# Fitting a nanobody to the tail terminator

A tryptophan sits on one strand of the tail terminator, offering a broad aromatic surface among valines, leucines and nearby loops. The binder for this site is a 120-residue nanobody. All structures and effects here are computational predictions, untested by experiment.

Target: MEAPITFPDVERLIIDNLKFRSEFAGVEIDNRPAADFDGKRKAVLVSRTGGAWVDDLHLDQPLVELEVYGPDKTAAHALSLLVRTALLQLRGTVYGSAVVHDVVETEAVRWFPDFNRPGANRYRTTVWLALRPVS

Starting nanobody: QVQLQESGGGLVQPGGSLRLSCAASGLTYRANGMSWYRQAPGKERELVATTFSVFDLIQYADSVKGRFTISRDNAKNTVSLQMNSLKPEDTAVYYCNLYAVRGRDEYEYWGQGTQVTVSS

Structure prediction before any mutation:
């Protein structure tokens, strides 16, 4: 008999994992921008944009968007490729009561201008995860 | 336009078996997941089984584990539900559901349902 399932906040799962990686030293990683963020420094914004939590199957399958900024387009692109690699490496990670069963890329890294921050350099990628209970 | 067509429902005695099928038409790509739901009279719709081709993952509701088997044929864009050891409480309308993700957009499609009646 399985205990009631509580799935963690996937945004926090990703943020906590990425922040401790050496390749992201000096990179601001959060689920919201700083109040004075102009989009011209290294940053990663993590947002769950969808995916169903299926109580009856003991499964969460979040769809997560990552926005990656840098001081220039080359830096932002390079950072976005590191983020992509780190996201795929989440497979098998345990966080709280859940394990990351799988991560798949549903939107490849692409240039995505930020019209609210003129001159910012932003790339975007989207991943779909499967989270299962630790058993 | 994506359309789902269920088949295989009917009347069966307790302990019997039925095989449901769902064919997806108008789909030019592999669905991320396909599921079976059911709704008994006076009850809410409940998830029965799901196959997530992208994750290579199959999950069942506890009430049907060991009795029902979901399978898919990606070449034909079909999903099937083999239902064995059927019980009166399995009586419901069974619905096929298709879930797809393209980029950052989600798509969900439902079939019209097929009646399964388990009666002595």

Numbering is sequential along each chain, with no antibody scheme. That tryptophan is target W128, initially contacted by binder N32, F52, V54, F55 and Y99. Each design is built on the best so far, called the reference, and compared with it.

## The CDR2 and CDR3 contacts

L57N/E106L is predicted to be very damaging. In the reference, binder L57 lies against target L59, H101 and R132, while binder E106 rests on target G50 and L63 and hydrogen-bonds to the G51 backbone. The variant has no reliable pose. Asparagine is less hydrophobic and leucine cannot make that bond, so either could be responsible.

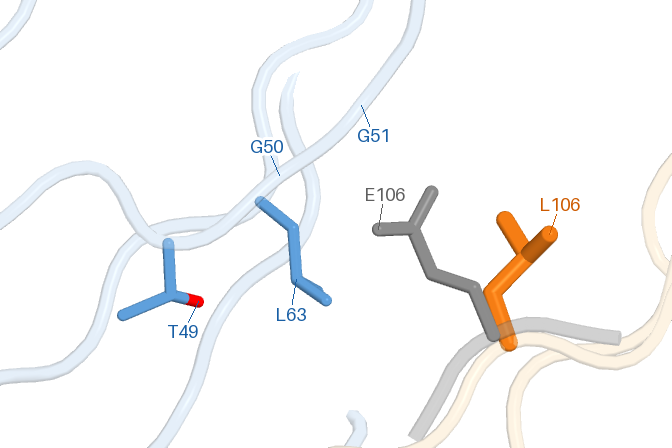
E106L overlaid on the reference pose near target G50, G51 and L63, with the old side chain gray, the new one orange and target residues blue. Each close-up shows one of several predicted models, with close polar atoms joined by dashes; the text counts only contacts that most of the models share.

V101Y is predicted to be strongly harmful. Binder V101 fits against target L63 and T106, and with tyrosine the nanobody finds no convincing placement. The ring may be too bulky for this spot.

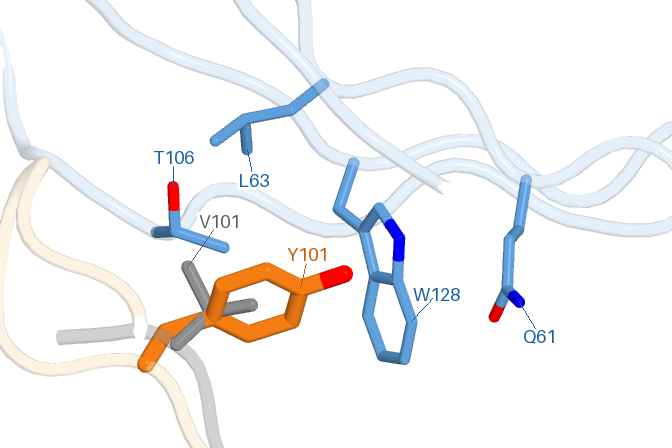
V101Y overlaid on the reference pose, with target L63, T106 and W128.

For T50W/F55M, the prediction is severe damage. Binder T50 only grazes target L57, but binder F55 spreads across target D102, V104, W128, L129 and A130. No dependable pose emerges. Losing that flat ring is a plausible cause, as is crowding from the new tryptophan.

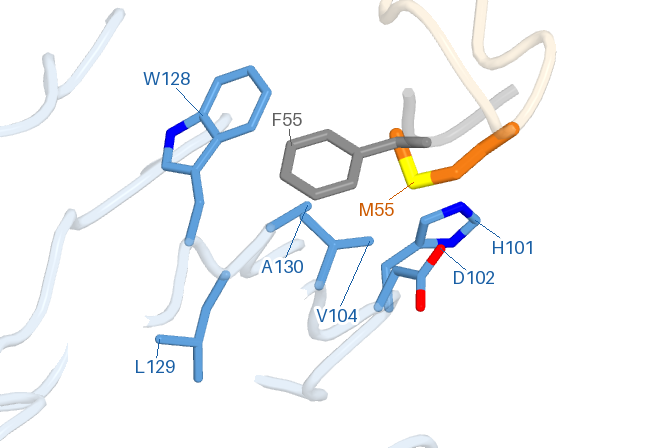
F55M overlaid on the reference pose, with target D102, V104, W128, L129 and A130.

## CDR1 and CDR3 around the tryptophan

A31F/R104S is predicted to be advantageous and becomes the reference. Binder A31 has no consistent contact, whereas F31 covers target V104, T106 and W128. Binder R104 forms a salt bridge with target E65 but also sits against the positive R124, and serine only brushes both. Binder N32 loosens from target W128, and the binder D56 backbone gains a hydrogen bond to target H101. Added hydrophobic packing, reduced repulsion or both could explain the gain.

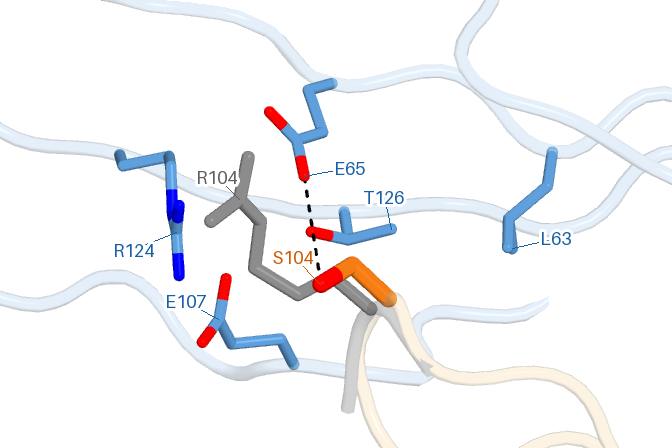
R104S beside target L63, E65, R124 and T126.

G33S/Y99N is predicted to do serious harm. Binder G33 skims target W128, and binder Y99 lies on target G51, A52 and W128. The variant cannot be placed with confidence. Asparagine probably cannot replace the ring's packing, though the serine may contribute.

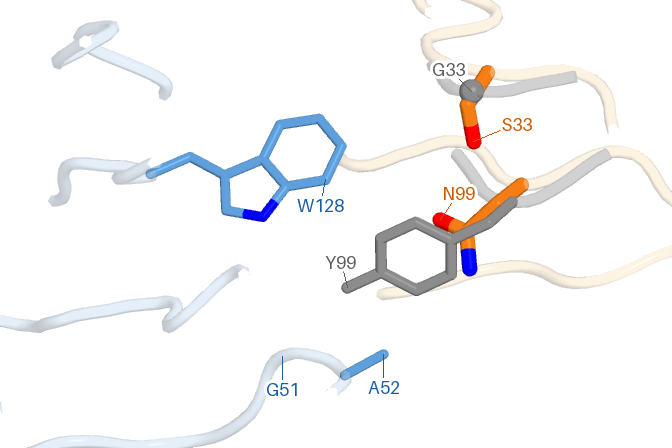
Y99N and G33S with target G51, A52 and W128.

With F31I/S104R, the predicted effect is very damaging. Binder position 31 loses the ring that covers target V104, T106 and W128, and arginine returns to the position facing target R124. No trustworthy pose results. The starting nanobody has a pose with that arginine, so it is unlikely to be the whole explanation.

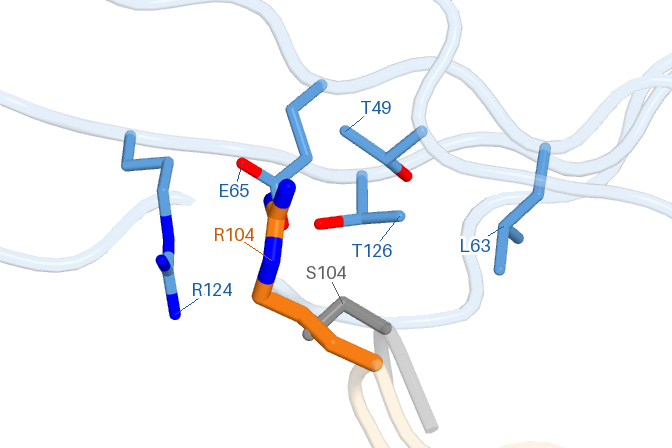
S104R overlaid on the reference pose, with target L63, E65, R124 and T126.

D56S/V101Y is predicted to be harmful. Binder S56 keeps the hydrogen bond to target H101, as suits a bond made through the backbone. Binder Y101 retains target L63 and W128 but trades T106 for G51, and binder Y99 comes off target W128. This again suggests that tyrosine crowds position 101.

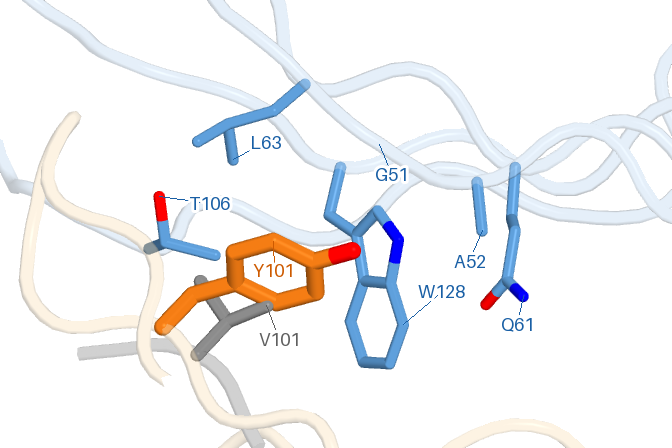
V101Y among target G51, L63, T106 and W128.

Y99F alone is predicted to be severely damaging. Binder Y99 contacts target G51, A52 and W128, and removing just its hydroxyl leaves no credible pose. The hydroxyl appears to matter, although these packing contacts do not show why.

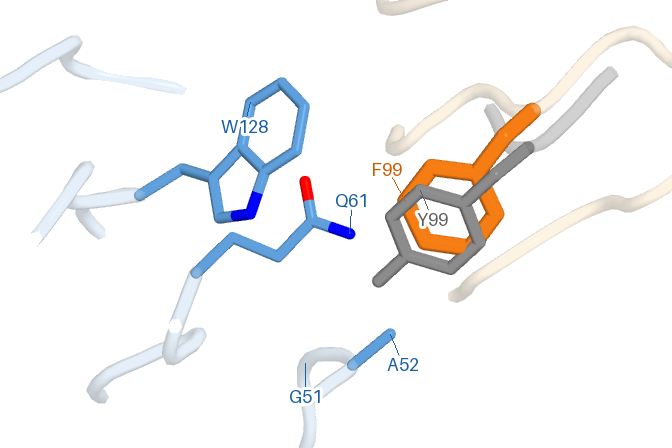
Y99F with target G51, A52, Q61 and W128.

## CDR1, CDR3 and the framework-side edge

N32I/Q59H is predicted to be highly harmful. Binder I32 presses on target W128, which asparagine only grazes. Binder H59 settles on target D56 and L57, where glutamine lightly touches target H58 and L59. Binder R30, F52 and F55 also gain contacts, but F31 loses target V104, T106 and W128. Displacing that ring may cost more than the new contacts return.

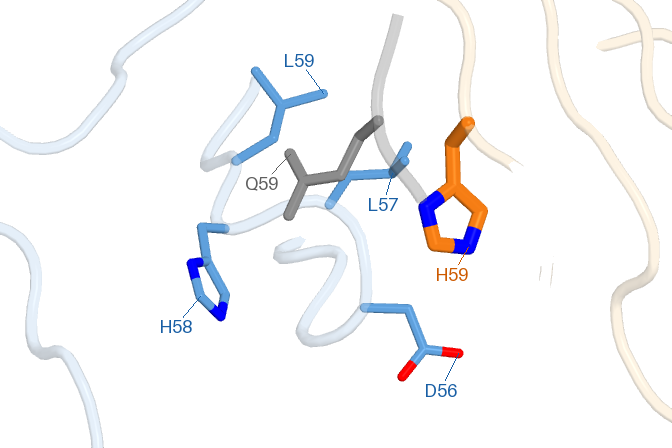
Q59H beside target D56, L57, H58 and L59.

F31Y is predicted to be helpful and is carried forward. Binder Y31 keeps the packing on target V104, T106 and W128 and adds a hydrogen bond to the target E105 backbone, although binder V54 slips off target W128. The likely benefit is a hydroxyl that reaches the strand's backbone while the ring stays seated.

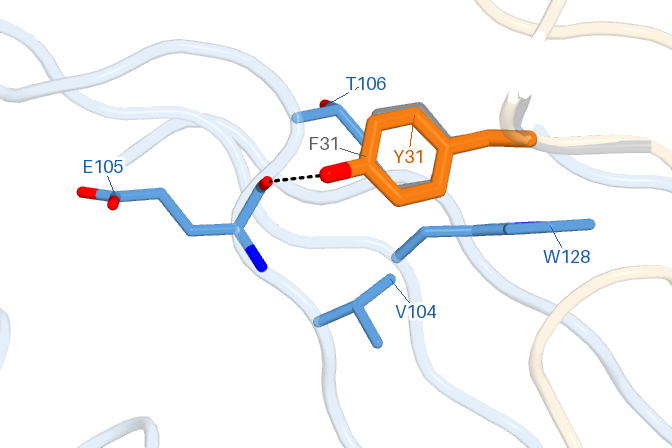
F31Y with target V104, E105, T106 and W128.

Damage is predicted for Y99W. In this reference, binder Y99 contacts target Q61 and W128. Tryptophan keeps W128 but exchanges Q61 for G51. Binder V54 regains target W128, while binder E106 loses target L63. Together with the phenylalanine result, this suggests that an aromatic ring alone is insufficient here.

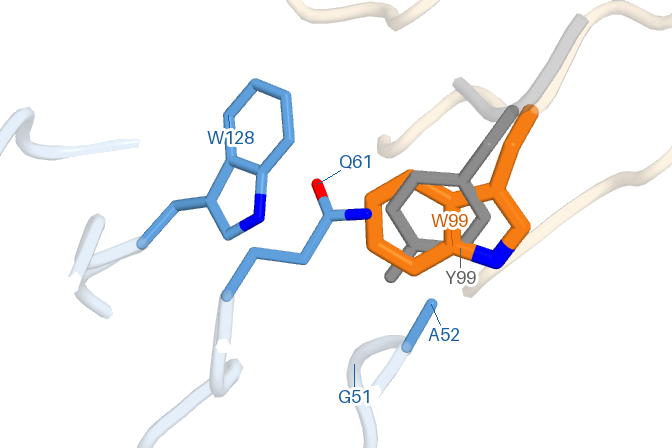
Y99W with target G51, Q61 and W128.

N32W/Q59F is predicted to be tolerated, with no real gain, so the reference stays. Binder W32 only skims target W128, as asparagine does. Binder position 59 shifts from target L57 and L59 to target D55 and H58. Small changes elsewhere, including a new hydrogen bond from binder S104 to target R124 and lost packing between binder L47 and target L57, may cancel out.

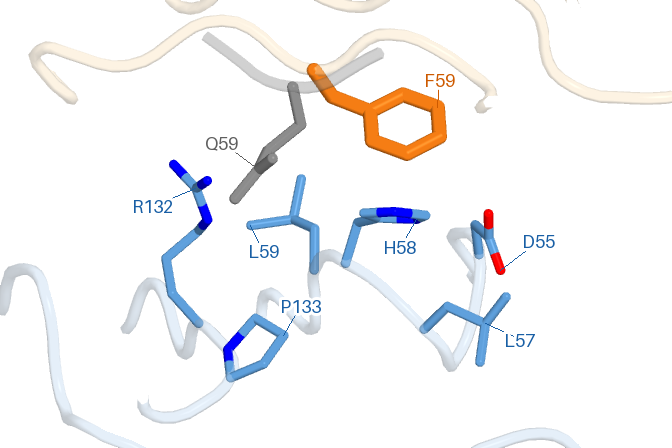
Q59F near target D55, L57, H58 and L59.

Q59N is predicted to be harmless but no better, and is not kept. The binder's shorter amide still rests on target L57 and L59, so the extra length of glutamine seems unnecessary.

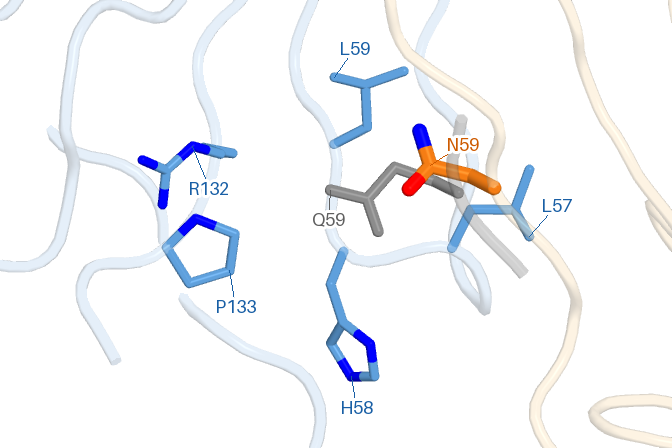
Q59N beside target L57, H58 and L59.

## The loop beside the tryptophan

An advantage is predicted for G33L/E108R, which becomes the reference. Where binder G33 only brushes target W128, leucine reaches target A52, W53, Q61 and W128. Binder E108 has no lasting contact, but arginine hydrogen-bonds to the target G51 backbone. Binder L47 and T50 pick up target W53, with L47 also trading target V54 for D56, and binder V101 leaves target W128. Leucine plausibly fills a gap while arginine secures the loop, but their shares cannot be separated.

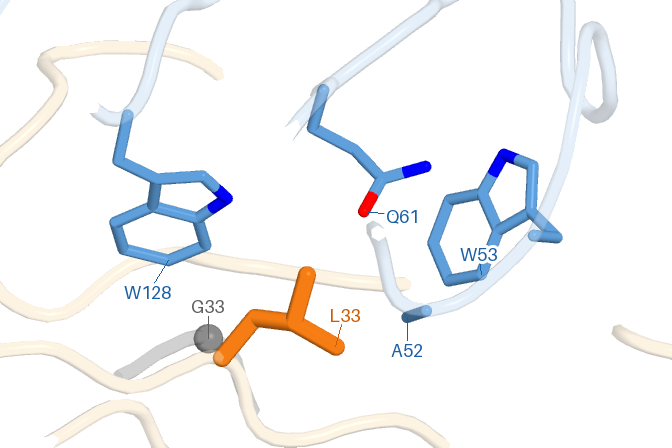
G33L among target A52, W53, Q61 and W128.

T50D/L57H is predicted to be very harmful. Binder T50 lies against target W53 and L57, whereas aspartate makes no stable contact. Binder H57 keeps target L59 but swaps H101 for R132, and binder L33 loses target A52, W53 and Q61. A charge beside this hydrophobic loop may be what unseats it, though the histidine could share the blame.

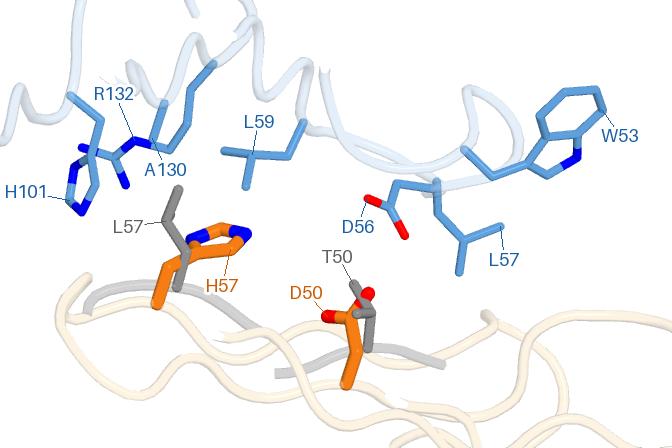
L57H and T50D with target W53, L57, L59, H101 and R132.

## What the tail terminator asks of a binder

The best design carries A31Y/G33L/R104S/E108R. It is predicted to be far better than the start, and its interface is modelled with confidence.

Final nanobody: QVQLQESGGGLVQPGGSLRLSCAASGLTYRYNLMSWYRQAPGKERELVATTFSVFDLIQYADSVKGRFTISRDNAKNTVSLQMNSLKPEDTAVYYCNLYAVRGSDEYRYWGQGTQVTVSS

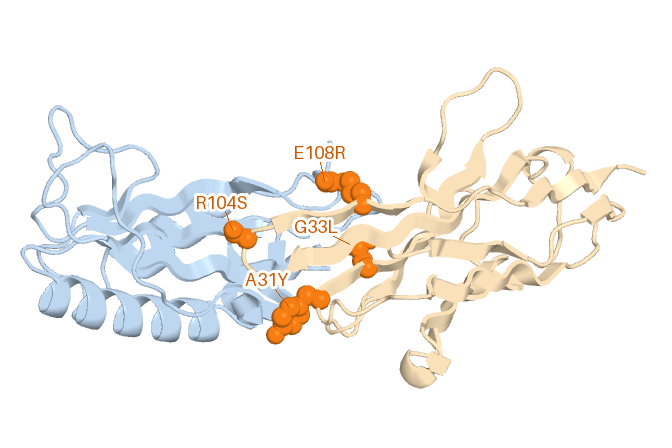
The whole final complex, with the target pale blue, the binder pale orange and side chains that differ from the start as orange spheres.

The predictions favor surrounding target W128 with rings and hydrophobic side chains: binder Y31, L33, F52, F55 and Y99. Tyrosine is preferred at 31, although its bond to target E105 is not seen in the final model. Position 99 has the clearest requirement, since phenylalanine and tryptophan both fall short of tyrosine.

Around that core, they favor hydrogen bonds to the target backbone, from binder Y99, E106 and R108 to target G51 and from binder G103 to target T106. Compact valine suits binder position 101. Serine at 104, leucine at 33 and arginine at 108 look favorable, though each arrives in a paired mutation. Binder position 59 allows some variation.

The changes to avoid, on these predictions, are tyrosine at binder position 101, replacing Y99 and anything that displaces the ring at 31. Paired mutations also argue, less directly, against losing binder F55 or E106, putting bulk or charge at 50, or making L57 polar.